Sequence variants of a minibinder against ThiS

The target is thiamine biosynthesis protein ThiS.

Target sequence: MTIQLNGREQEVPEGLTLAELVAWLKLPADRVAVERNLDIVPRARWAQTSIEEHDRLEVVHFVGGGRPTESLRR

Starting binder sequence: SFHYNNPSVLQIMRTGMRFMRRAKGNDKKYRILKAVLEDILAKLPDSPFDEELKRYLRDLIAFIDAILANGADKYFPDDDQ

Backbone model:
């Protein structure tokens, strides 16, 4: 089925929940925020949120790459 | 192509600011976003590689707190006035 993912059309398996979609994208769930159809969906609700044809998803992966705290002062 | 596992820090901040503008006038949306960011922050390991990300998350959460306390109009007043 086709969804819009981060502004692009994306083919995904049918019958996925948001939890399964995040896993299918190989993203670490504890570092990901999801907005579905302009609403933030908390992680606790992902397993009960089914993805539908033409859903608009924004998936933000909070990637680590920070410096030590002392470097942030510099 | 999108790099779902490697967005730049600037892109993360820009995406968050766009959501906050769209949520203007809806305190429930701000509280939901705050809870999501707090959950992510709480789950990040105690690692120097995550310290910059933790700082950005704390800054976003503090900004949301300011929006909830003072009203979104103080922070997004002039876009359509």
């Amino acid at each position: 089925m086709t969804i819009q993912l981060n502004g692009r059309e994306q083919e995904v398996p049918e019958g996925l929940t948001l939890a399964e979609l995040v896993a299918w994208l190989k993203l670490p769930a504890d570092r990901v925020a999801v907005e579905r159809n302009l609403d933030i969906v908390p992680r606790a609700r992902w397993a009960q949120t089914s993805i539908e044809e033409h859903d608009r998803l924004e998936v933000v992966h909070f990637v680590g790459g920070g410096r030590p705290t002392e470097s942030l002062r510099r | 192509s999108f790099h779902y596992n490697n967005p730049s820090v600037l892109q993360i901040m820009r995406t968050g600011m766009r959501f906050m503008r769209r949520a203007k006038g809806n305190d429930k949306k701000y509280r939901i976003l705050k809870a999501v960011l707090e959950d992510i922050l709480a789950k990040l390991p105690d690692s120097p590689f995550d310290e910059e990300l933790k700082r950005y998350l704390r800054d976003l959460i503090a900004f949301i707190d300011a929006i909830l306390a003072n009203g979104a109009d103080k922070y997004f007043p002039d876009d359509d006035q």

All structures and effects on binding described here come from computation, not from experiment.

1. The first step makes Y56M in helix 3 of the binder, where the tyrosine has no steady contact with the target. Introducing it greatly increases predicted affinity, and the variant becomes the current lead. M56 packs against target F62 and the binder shifts its pose, suggesting that a flexible nonpolar chain fits where the rigid ring does not.

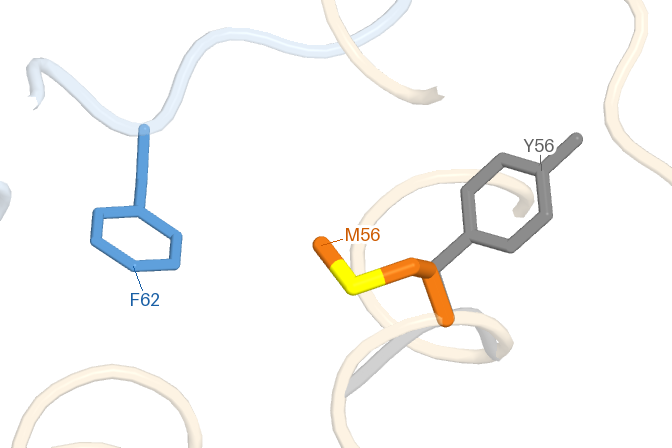
Y56M beside target F62, with the old binder laid onto the new pose, the old side chain in gray, the new in orange and the target in blue. Here and below, any dashes link polar atoms that lie close in one sampled model; the discussion ignores those that don't recur across predictions.

2. L53F enlarges a helix 3 leucine that lies against target F62, V63 and G64. The result is likely a far poorer binder than the current lead, and L53 stays. No reliable pose emerges, so crowding by the ring is only a possible explanation.

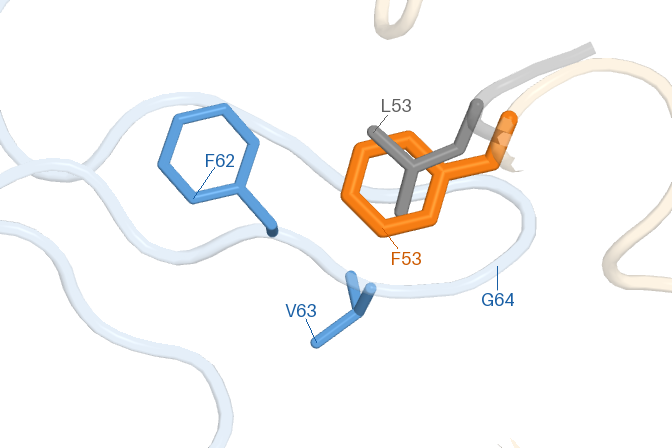
L53F with target F62, V63 and G64.

3. F49E and D50N alter a binder loop. F49 forms a backbone hydrogen bond with target G65 and rests on target R67, while D50 forms a salt bridge with target R31. The pair leaves the modelled hold on the target much looser and is dropped. The pose shifts, with E49 only grazing target G64 and G65, and N50 grazing G64. Losing both attachments may be more than this lead can absorb.

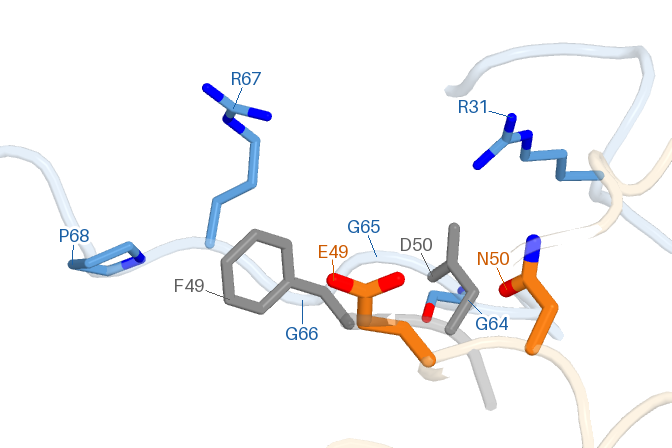
F49E and D50N with target R31 and G64 through P68.

4. F49E is next paired with F19W in helix 1, where the phenylalanine contacts target E35 and I40. When both are made, predicted binding goes up, and both enter the current lead. W19 extends the packing to target A33 and V60 and hydrogen bonds to target E35 and E58, while binder S8 gains a hydrogen bond to the backbone of target V63. Since E49 makes little contact, the larger ring and its NH donor are the plausible source of the gain, although F19W is not tested alone.

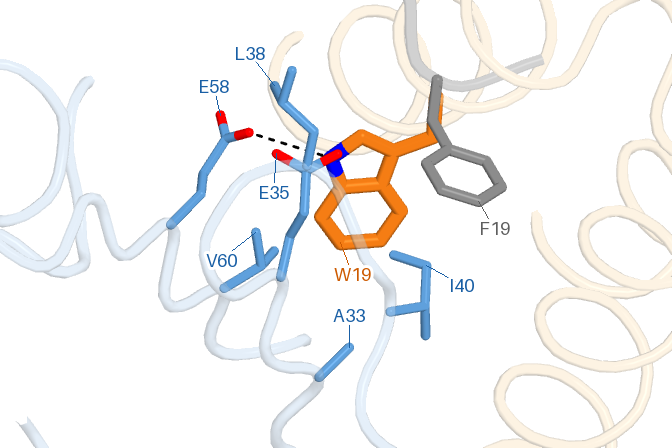
F19W among target A33, E35, L38, I40, E58 and V60.

5. N6Y replaces a loop asparagine hydrogen bonded to the backbone of target G64, and D39G removes a helix 2 aspartate paired with target R43. With both in place, the target is predicted to be engaged far worse, and neither is kept. The variant cannot be placed with confidence. Lost polar contacts or a helix weakened by glycine could each contribute.

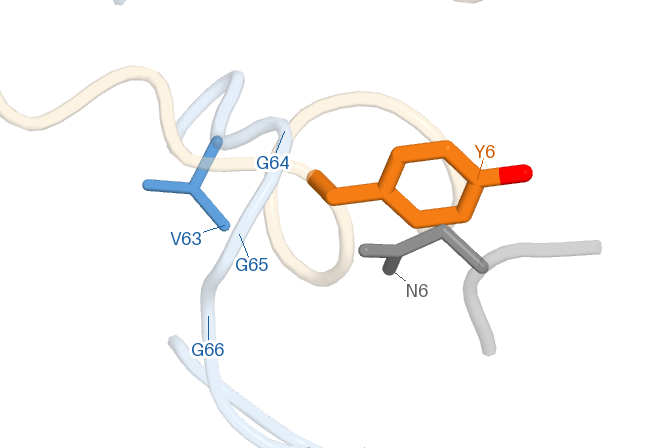
N6Y, laid onto the earlier pose, with target V63 through G66.

6. N6Q lengthens the same asparagine, and E49S shortens a loop residue that brushes target G64 and G65. Introducing them sharply decreases computed affinity, so the lead stands. Q6 hydrogen bonds to target H61 and touches V63, while S49 remains marginal. Binder Y4 also reaches H61, but S8 loses its backbone bond and D50 trades its salt bridge for a bond to target G64. The rearranged network appears to be a poor substitute.

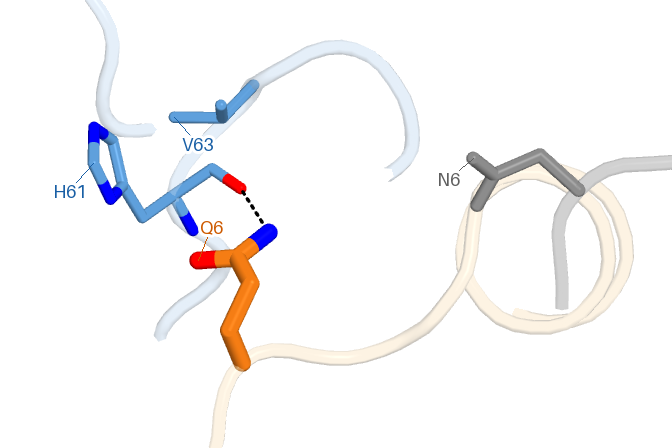
N6Q with target H61 and V63, the old binder laid onto the new pose.

7. V9A trims a helix 1 valine resting on target G64, and L33Y replaces a helix 2 leucine on target I40. This is likely a much weaker binder than the current lead and is set aside. Y33 still meets target I40, but A9 has no steady contact and binder N6 loses its bond to G64. Contacts gained elsewhere apparently fail to compensate.

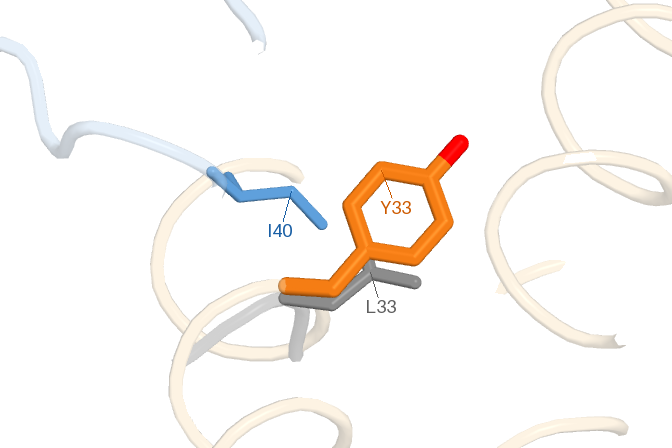
L33Y beside target I40.

8. T15Y enlarges a helix 1 threonine that scarcely reaches target E58 and V60, while L44S replaces a loop leucine lying on target R31. Together they leave the predicted hold looser and are not retained. Y15 packs against V60, but S44 nearly loses R31, a cost that may outweigh the added packing.

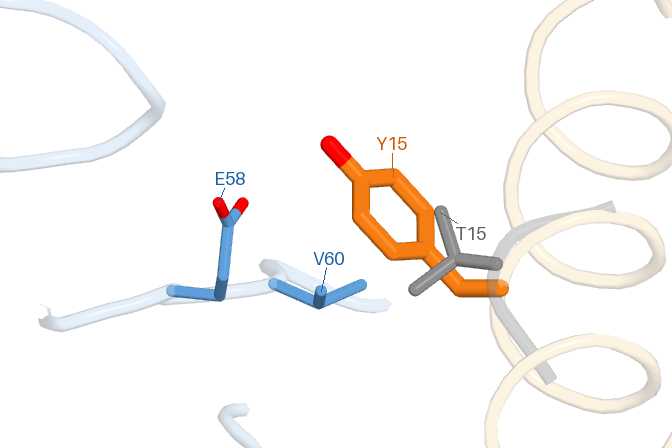
T15Y with target E58 and V60.

9. S8R and I12D both fall in helix 1, where S8 bonds to the backbone of target V63 and I12 covers target V60 and F62. When both are made, expected binding drops steeply, and the lead is unchanged. R8 bonds to the backbone of target H61 and touches V63, while D12 retains only F62. A carboxylate against this nonpolar patch is probably costly, though the arginine may share the blame.

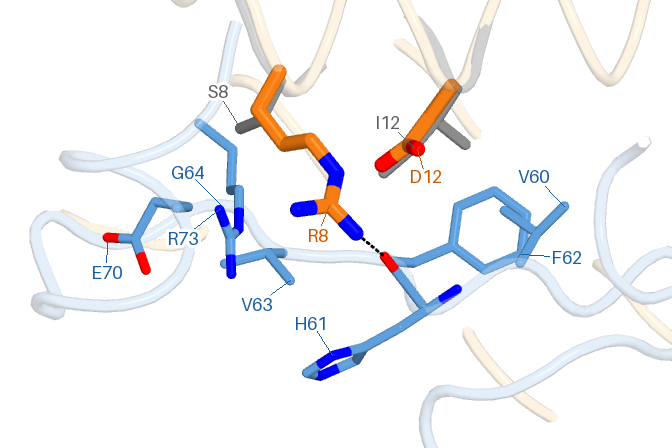
S8R and I12D with target V60 through G64, E70 and R73.

10. V9A and L53F are combined, changing the valine on target G64 and the leucine on target F62, V63 and G64. With these in place, modelled engagement is far worse, and both are discarded. A9 makes no stable contact, F53 keeps only V63 and G64, and binder L37 also loses F62. Each mutation has now appeared in two much poorer variants, consistent with a need for closely matched side-chain sizes here.

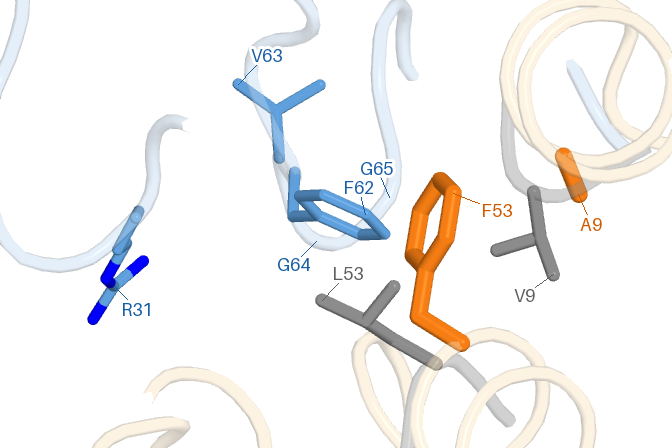
L53F and V9A with target R31 and F62 through G65.

11. L44A and D50N change two loop residues that meet target R31, through packing and a salt bridge respectively. Introducing them leaves predicted affinity about the same, and the lead is retained. A44 still touches R31 and N50 hydrogen bonds to it, so the charge pair seems dispensable. E49 and N50 coexist here, suggesting that their penalty in step 3 depends on the surrounding sequence.

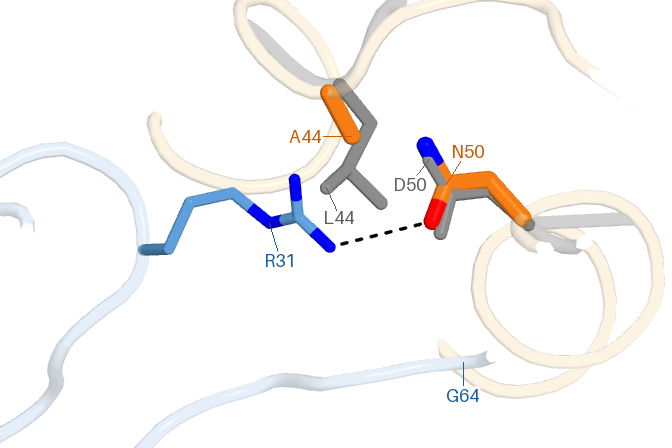
D50N and L44A with target R31 and G64.

12. L37W enlarges a helix 2 leucine on target F62, and L44D puts a charge where leucine rests on target R31. The variant is likely a poorer binder and is not carried forward. W37 keeps the F62 contact and D44 forms a salt bridge with R31, but binder S8 and W19 lose hydrogen bonds to target V63 and E35, respectively. The bulky indole may disturb the fit, although its effect is not isolated.

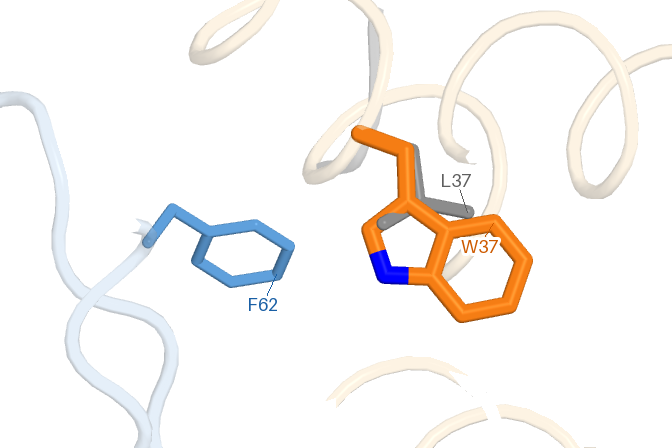
L37W beside target F62.

13. P7V replaces a helix 1 proline touching target P68, and I40M replaces the binder's helix 2 isoleucine against target R31 and F62. They leave the computed hold much looser and are rejected. V7 has no lasting contact, while M40 additionally reaches target V32. The pose shifts and binder N6, S8 and W19 lose hydrogen bonds, which probably matters more than the extra packing.

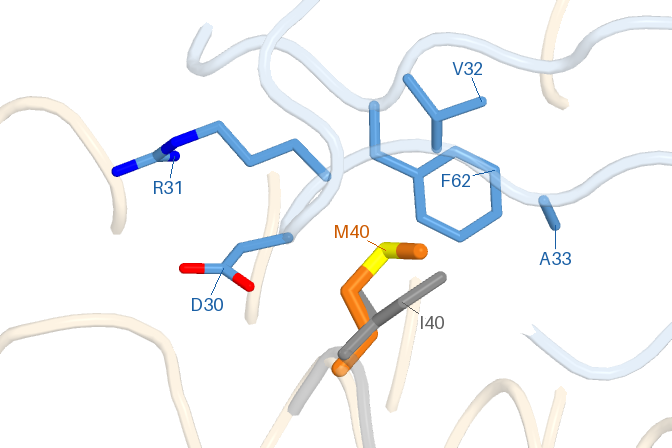
Binder I40M with target D30 through A33 and F62.

14. M56Y restores the original tyrosine in helix 3, where methionine only lightly touches target F62 in the current lead. When this mutation is made, predicted binding falls sharply, so M56 stays. Y56 finds no steady partner, the pose shifts, and binder N6 and S8 lose their bonds to the target backbone. Together with step 1, this suggests that position 56 matters chiefly for how it lets the binder sit.

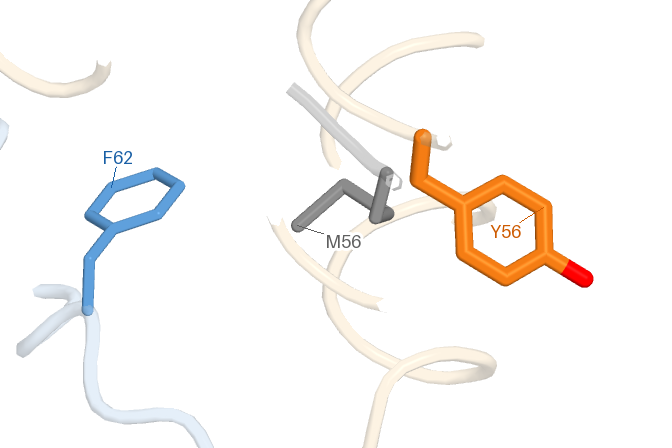
M56Y beside target F62.

15. G16I and A23M enlarge two helix 1 residues that have no consistent target contact. With both in place, the target is predicted to be engaged better, and the variant becomes the current lead. I16 reaches target F62, M23 reaches target I40, and binder V36 gains target A33, although W19 loses its hydrogen bond to E35. Filling unused space over nonpolar residues plausibly explains the gain, which belongs to the pair.

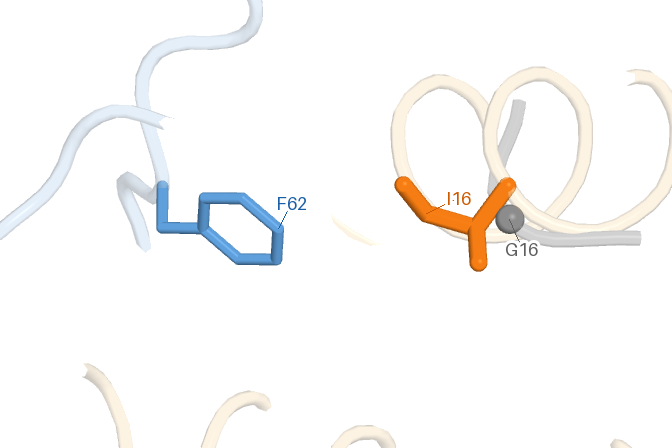
G16I beside target F62.

16. E49R reverses the charge of a loop residue now resting on target G65, and D50L removes the carboxylate paired with target R31. Introducing them leaves computed affinity essentially unchanged, and they are not adopted. R49 still contacts G65, L50 lies against target G64, and binder P45 meets R31. New packing may offset the lost salt bridge and the accompanying loss of the binder's S8 hydrogen bond.

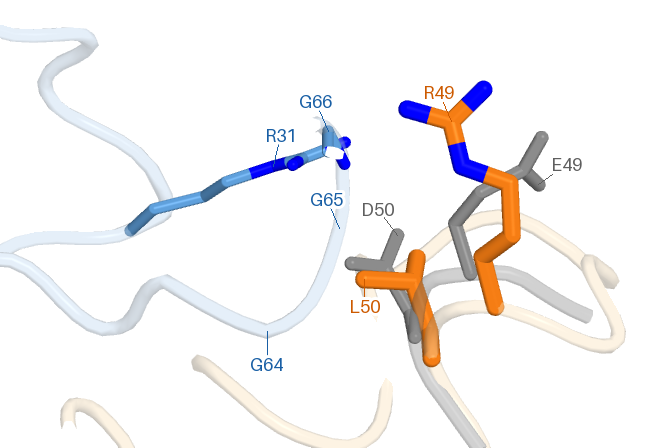
E49R and D50L with target R31 and G64 through G66.

17. N26S changes a loop residue without steady target contact, and L37F changes the helix 2 leucine on target F62. The variant is likely on par with the current lead, which is kept. S26 remains unengaged and F37 contacts F62, while binder I16 loses F62 and L33 gains target I40. Packing seems to be redistributed without net benefit.

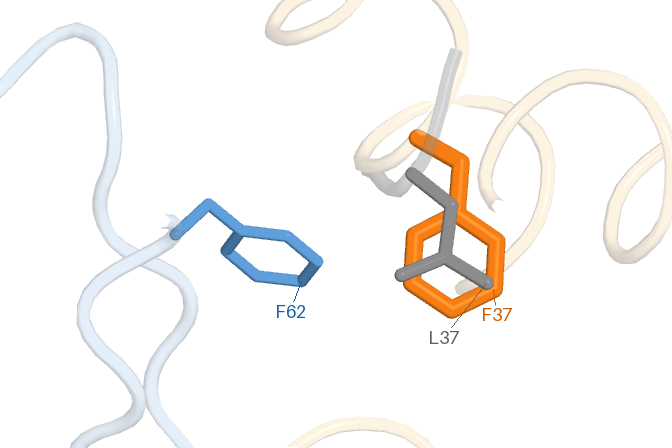
L37F beside target F62.

The best design overall is that of step 15, carrying G16I, F19W, A23M, F49E and Y56M. Its interface is modelled with confidence, and it is predicted to bind far better than the starting design.

Final binder sequence: SFHYNNPSVLQIMRTIMRWMRRMKGNDKKYRILKAVLEDILAKLPDSPEDEELKRMLRDLIAFIDAILANGADKYFPDDDQ

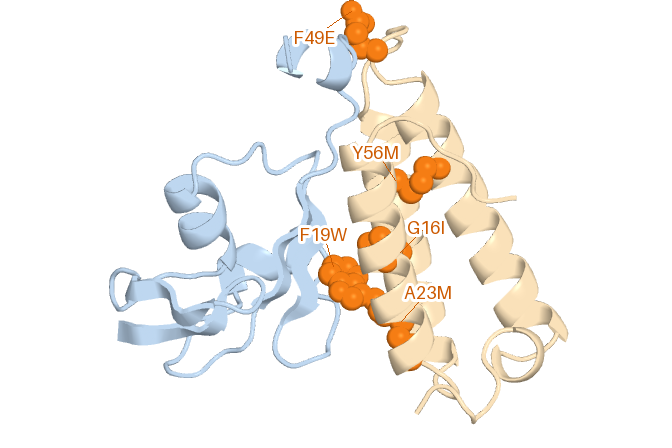
The final complex, with the target in pale blue, the binder in pale orange and side chains that differ from the start as orange spheres.

The predictions favor a binder that surrounds target F62 with nonpolar side chains from all three helices, here I12, I16, L37, I40, L53, M56 and L57. Shape matters within this cluster. Single mutations support methionine over tyrosine at 56 and leucine over phenylalanine at 53, whereas position 37 appears to tolerate phenylalanine. On the neighboring surface, paired mutations support tryptophan at binder position 19, covering target A33, I40 and V60 while hydrogen bonding to E58, and larger nonpolar residues at 16 and 23.

Around this core, the favored design uses small polar residues, N6 and S8, to bond to the target backbone at G64 and V63. Binder R18, R22 and K29 complement target E58, E35 and D39, and binder D39 pairs with target R43, although the individual value of these salt bridges is untested. Binder loop positions 44, 49 and 50 accept varied chemistry in some combinations but not in others.

The predictions argue most directly against the aromatic replacements at binder positions 53 and 56. Less directly, they disfavor a charge at 12, a smaller residue at 9, tryptophan at 37, and changes that add a local contact while pulling the binder's N-terminal segment out of register with the target backbone.